The nanobody covered a mostly helical face of the Enterocin A immunity protein, where two helices and the loop between them present a mix of hydrophobic side chains, charged groups and exposed backbone. Every structure and outcome described here came from computer prediction, and none was measured at the bench.

Target sequence: MNKFKKDTLLPILYDLALDETTQEDERKIIIDAKNRLETGEDFLTTVSKLKGGLMIVSADHILTENVLKLYSELLRQYPKRDIFGLPGGFIV

Starting nanobody: EVQLVESGGGLVQAGGSLRLSCVASGIILNNNILAWYRQPPGNERDWVATIQGDLPVYADSVKGRFTVSRDNAKNTLYLQMNSLEPEDTATYYCWDANRDIWGQGTLVTVSS

Computed backbone of the complex, before any changes:
């Protein structure tokens, strides 16, 4: 799967937000990420928050199949650890 | 100490099958998000399959040929690979996404 960008991730978030099988706590996180991209928030920051939210949900229950597929691909393309998980590579 | 160890790789002819194992120690794999990745020679790691609990998801290239499963009693993740093709040649890695821990990999070579 090609690396996500705003114009390829945003349609996926729309589809998941509208999918009847998406669980309520998953949907809230997906809608939040969609809204952040639509309002021009930094893409990598949005991806980091999306991953964090889905990680929290995954610790509570099994994700919906399509959400798990998205989450798996986000983790592959944007590993959380490249620089302490901070956008832009800053070290504190 | 927390560790993932892959095994089961080897040389196999096209059309053949292999079953890979990933044994975890120091953790219980329960509902962790676990994945198989593969790295073809000279290329980046590619996602193969993910499982959370008993819910598997697959890359399109392996769907219908590969099956990911888990055995909680043995604390082990499996990848059953059927109808193997030369393009499946790679080092296969297991990954625990919750702990961000990778195994060392097991080499699968599919000959024509």

Residues are numbered sequentially along each chain, without an antibody numbering scheme. Each candidate carried one edit to the nanobody and was compared with the parent, the best design up to that point.

The first candidate, N32D in CDR1, performed about the same as the parent in silico. Neither the asparagine nor the aspartate made steady contact with the target, so the new negative charge had no obvious partner. The edit was set aside.

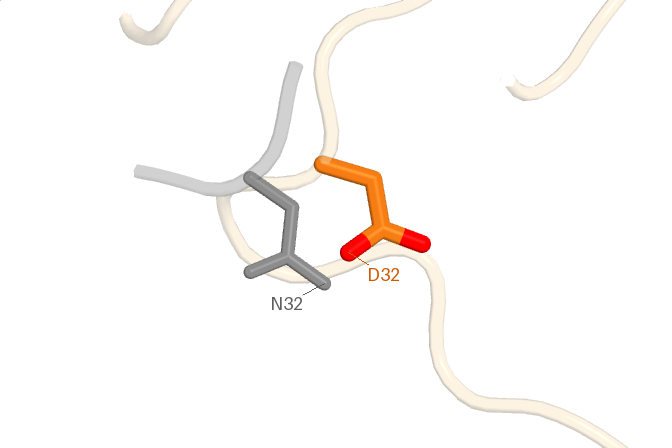
N32D, with the old side chain in gray and the new one in orange; target residues are blue in these close-ups, but none is near enough to appear here. Each close-up shows one of several predicted models, with close polar atoms joined by dashes; a bond that most other predictions lack is treated as absent in the text.

L55D, in CDR2, was expected to hurt binding. The leucine had rested against the target's Ile62, Glu65 and Leu68, whereas the aspartate version could not be placed with confidence. Losing a hydrophobic side chain and putting an acid near Glu65 were both plausible costs.

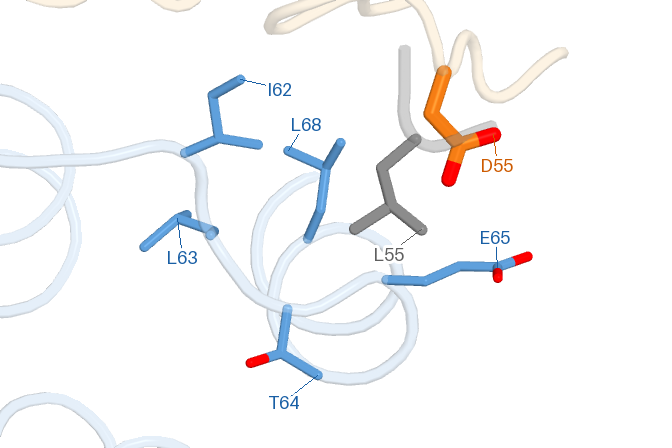
L55D beside target residues Ile62, Glu65 and Leu68.

Q52S, also in CDR2, underperformed in silico. The binder's Gln52 had hydrogen-bonded to the backbone of target Ser58, His61 and Leu63 while lying against Ile62 and Leu68. Serine gave no reliable pose, probably because it is too short to reach those backbone groups.

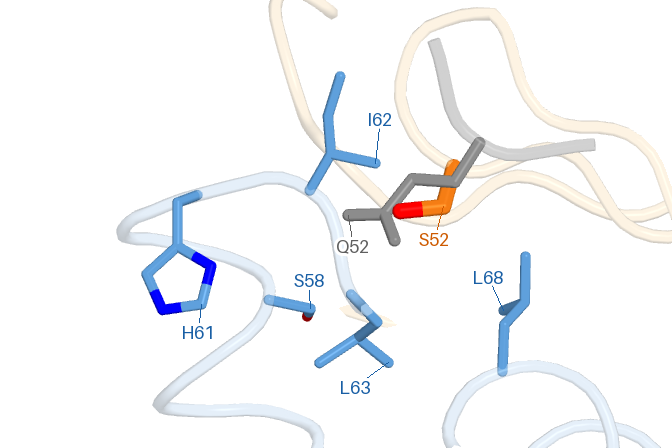
Q52S with the target's Ser58, His61, Ile62, Leu63 and Leu68.

Valine at the same position, Q52V, was expected to hurt a great deal. The placement of the binder again became uncertain. Valine is short and its side chain cannot form hydrogen bonds, so it presumably left the target's backbone without a partner.

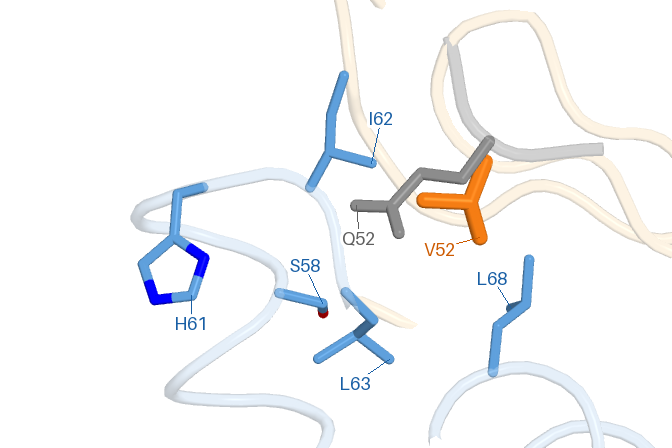
Q52V near target residues Ser58, His61 and Leu63.

The CDR2 edit V57I outperformed the parent in silico. Valine had touched the target's Glu65 and Lys69, whose side chains have nonpolar stems, and isoleucine kept both while also reaching Leu68. Its extra carbon probably filled space against the helix. Elsewhere, the binder's Trp95 gained contact with target Arg76. This candidate became the parent.

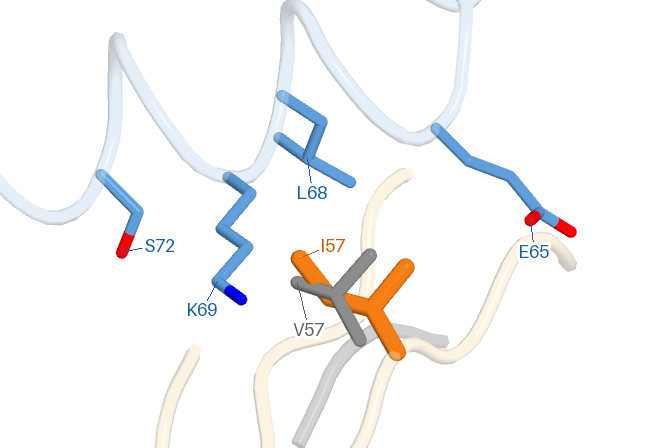
V57I against the target's Glu65, Leu68, Lys69 and Ser72.

Tried on this new parent, N32D was expected to help. Position 32 still had no steady contact with the target, and the binder's Thr50 lost a hydrogen bond to target Ser72, so the contacts did not explain the gain. The edit was carried forward, a reminder that one substitution can fare differently in different parents.

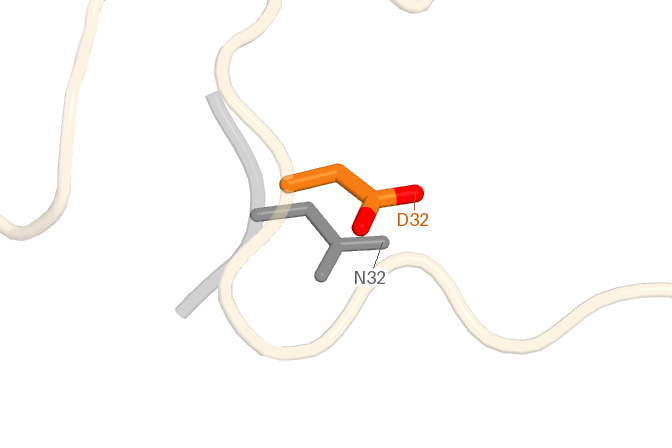
N32D, with no target residue close enough to draw.

With L55I, the design underperformed in silico. Leucine had spanned target Ile62, Glu65 and Leu68, but isoleucine held only Ile62, and a contact gained between the binder's Trp47 and target Lys69 did not compensate. Isoleucine is just as hydrophobic but branches nearer the backbone, which suggested that shape mattered here.

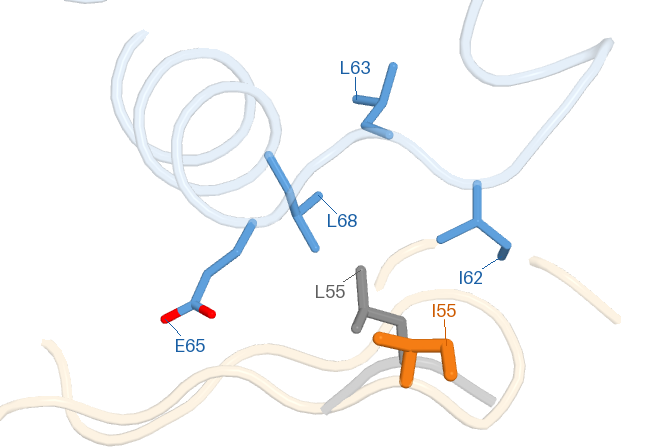
L55I beside the target's Ile62, Leu63, Glu65 and Leu68.

Next came P56G in CDR2, which outperformed its parent in silico and was kept. Neither residue touched the target steadily. Replacing a rigid proline with glycine may have let the neighboring Leu55 and Ile57 settle more comfortably, although no change in contacts confirmed this.

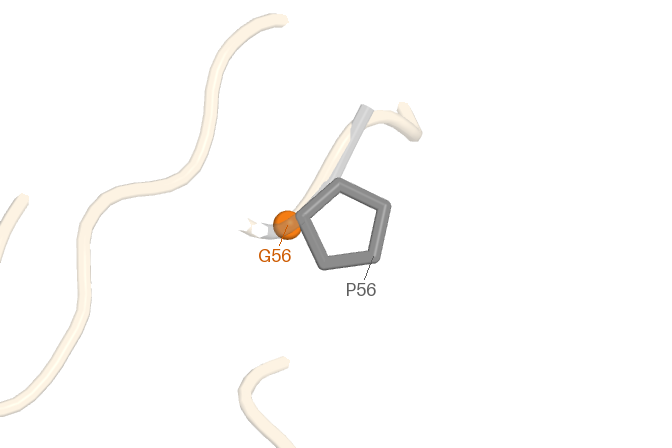
P56G, with no target residue within drawing range.

I33W, in CDR1, underperformed by a wide margin in silico. The isoleucine had sat against the target's Leu68 and Tyr71, and with tryptophan no convincing pose emerged. The large indole ring was probably too bulky for that space.

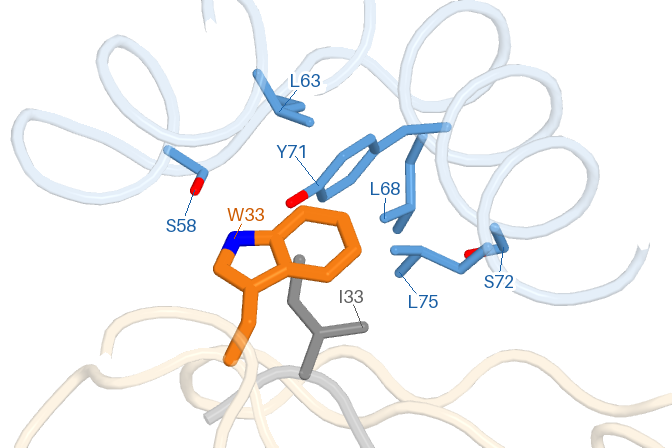
I33W among target residues Ser58, Leu68, Tyr71 and Leu75.

Q52N was expected to hurt badly. Asparagine kept the packing on target Ile62 and Leu68 and the backbone hydrogen bond to Leu63, but lost the bonds to Ser58 and His61. The pose also shifted. The binder's Thr50, Leu55 and Ile57 let go of target Leu68, Ile62 and Glu65, respectively, and new contacts with target Ser72, Arg76 and Phe90 did not make up for it. The same amide on a chain one carbon shorter apparently could not bridge the site.

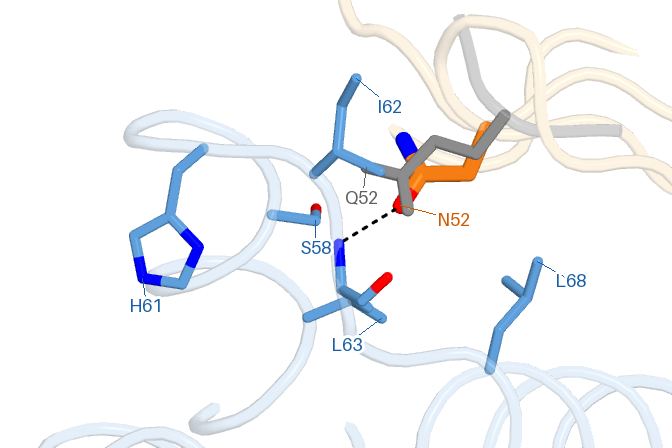
Q52N with the target's Ser58, His61, Ile62, Leu63 and Leu68.

Histidine at that position, Q52H, was expected to make little difference. It hydrogen-bonded to the backbone of target Ser58 and Leu63, though not His61, and packed against Ser58, Ile62, Leu63 and Leu68. Its ring seemed to supply the reach and hydrogen bonding that the shorter replacements could not combine. The parent kept its glutamine.

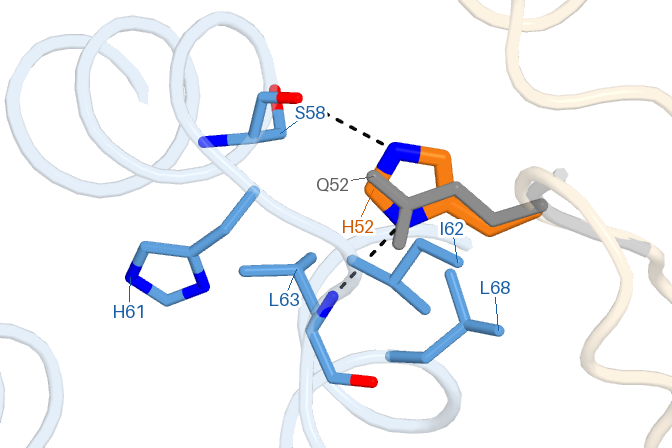
Q52H near target residues Ser58, Ile62, Leu63 and Leu68.

The I57L candidate underperformed in silico. Leucine touched the same target residues as isoleucine, namely Glu65, Leu68 and Lys69, so the contacts alone did not account for the loss. Branching close to the backbone may suit this position better.

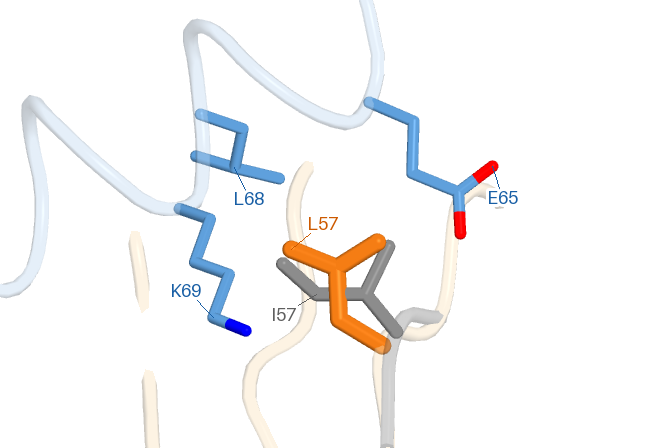
I57L against the target's Glu65, Leu68 and Lys69.

In CDR3, D100R was expected to hurt. The aspartate had only grazed target Pro79. Arginine hydrogen-bonded to that residue's backbone but brought its positive charge close to the target's Lys51 and Arg81. Repulsion may have outweighed both this bond and those gained elsewhere, from binder Asn31 to the backbone of target Ala59 and from binder Thr50 to target Ser72.

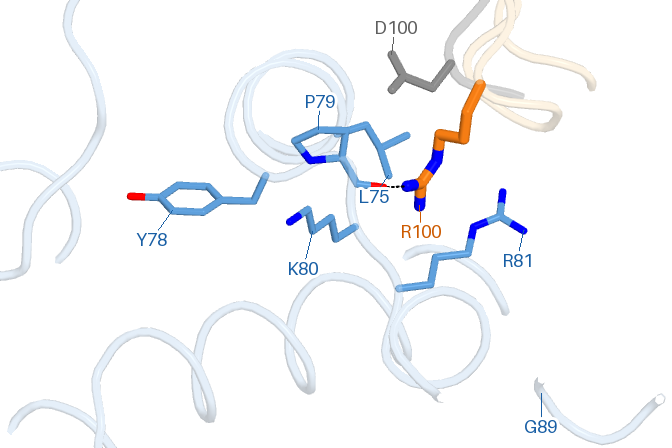
D100R near target residues Pro79, Lys80 and Arg81.

L55N fell short of the parent in silico. Asparagine retained the contact with target Ile62 but gave up Glu65 and Leu68. Since a neutral polar residue also did poorly, charge was unlikely to be the whole story behind the earlier aspartate result.

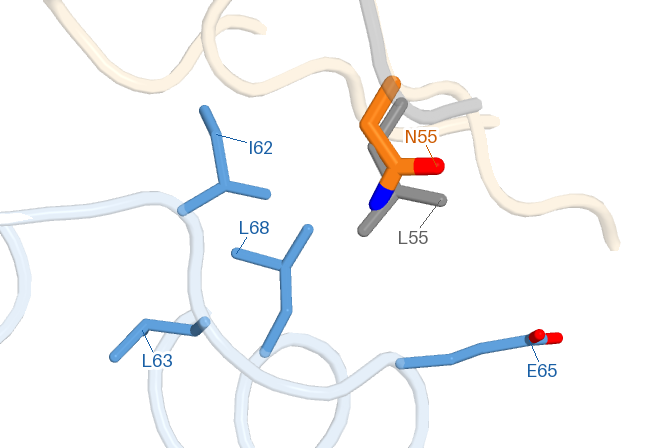
L55N beside the target's Ile62, Glu65 and Leu68.

L55I, repeated now that the parent carried Gly56, underperformed severely in silico. As before, isoleucine touched target Ile62 and missed Glu65 and Leu68. The contacts did not show why the penalty was larger, but every replacement pointed to a need for leucine's shape as well as its hydrophobicity.

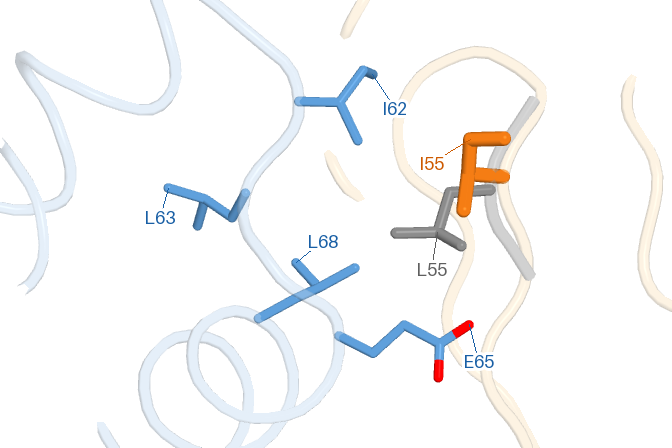
L55I with target residues Ile62, Leu63, Glu65 and Leu68.

The CDR1 edit L29Y was expected to help, and this candidate became the parent. Neither leucine nor tyrosine contacted the target steadily. Nearby, however, the binder's Asn31 gained hydrogen bonds to the backbone of target Ser58 and Ala59, while its Gln52 lost the bond to His61. The tyrosine may have acted indirectly by repositioning CDR1.

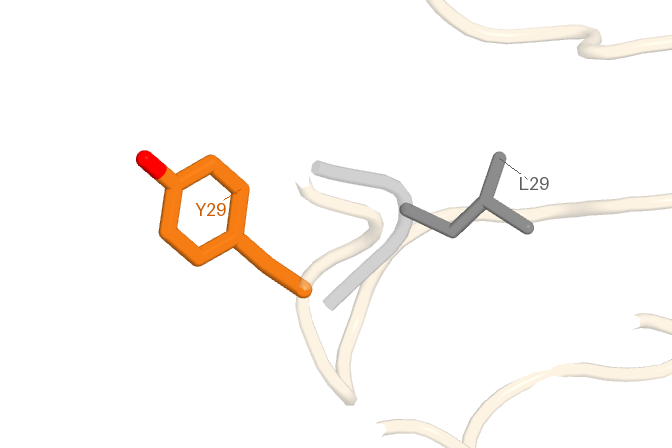
L29Y, with the old binder laid onto the new pose and no target residue near enough to show.

D100F underperformed in silico. Where aspartate had only brushed the target's Pro79 and Gly88, phenylalanine packed against Leu75, Pro79, Arg81 and Pro87, so added contact was no guarantee of improvement. Like arginine, it removed a negative charge near a basic part of the target, a possible shared reason for the two losses.

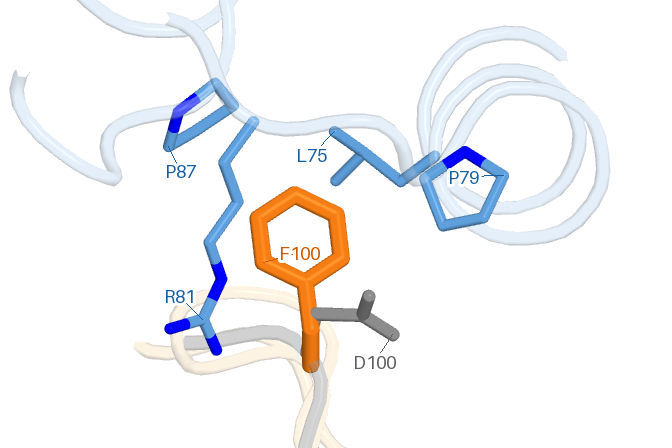
D100F among the target's Leu75, Pro79, Arg81 and Pro87.

N30V, in CDR1, was expected to leave binding about the same. Asparagine had made only glancing contact with target Ile62 and valine made no steady contact, so little seemed to be at stake. The parent was retained.

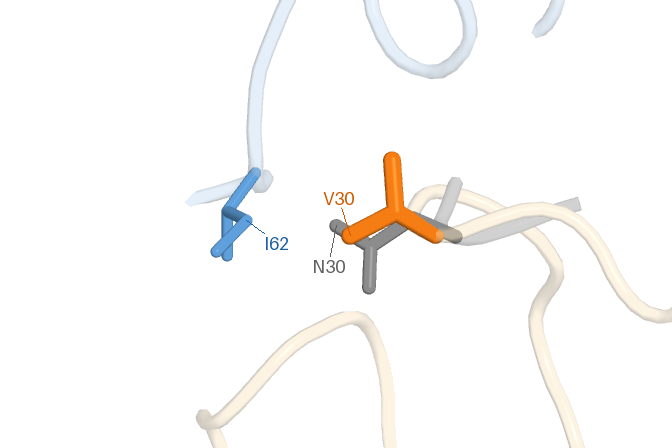
N30V near the target's Ile62.

The best design overall was the L29Y candidate, which also carried V57I, N32D and P56G. It far outperformed the starting nanobody in silico, and its interface was predicted with confidence.

Final nanobody: EVQLVESGGGLVQAGGSLRLSCVASGIIYNNDILAWYRQPPGNERDWVATIQGDLGIYADSVKGRFTVSRDNAKNTLYLQMNSLEPEDTATYYCWDANRDIWGQGTLVTVSS

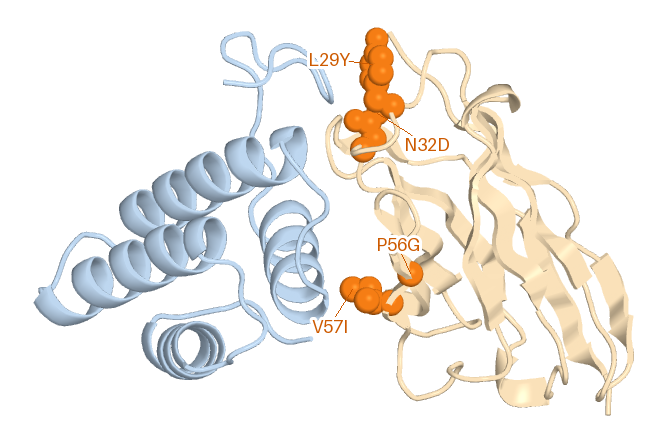
The final complex, with the target in pale blue, the binder in pale orange and the side chains that differ from the start as orange spheres.

On this target, the predictions favor well-fitted hydrophobic side chains around Leu68, flanked by hydrogen bonds to exposed backbone. Binder position 52 needs a long polar residue, glutamine or histidine, that reaches the backbone of target Ser58 and Leu63. Leucine is preferred at binder position 55, across target Ile62, Glu65 and Leu68, and isoleucine at 57, across Glu65, Leu68 and Lys69. The binder's Ile33 covers target Leu68 and Tyr71, and its Asn31 bonds to the backbone of Ser58 and Ala59. Binder Tyr37, Trp47, Thr50 and Trp95 complete the modelled interface along the target helix from Leu68 to Arg76, though they were never varied. Away from direct contact, the predictions favor Tyr29, Gly56 and, depending on the parent, Asp32 in the binder. They disfavor short side chains at 52, polar residues or isoleucine at 55, leucine at 57, a bulky ring at 33, and arginine or phenylalanine in place of Asp100.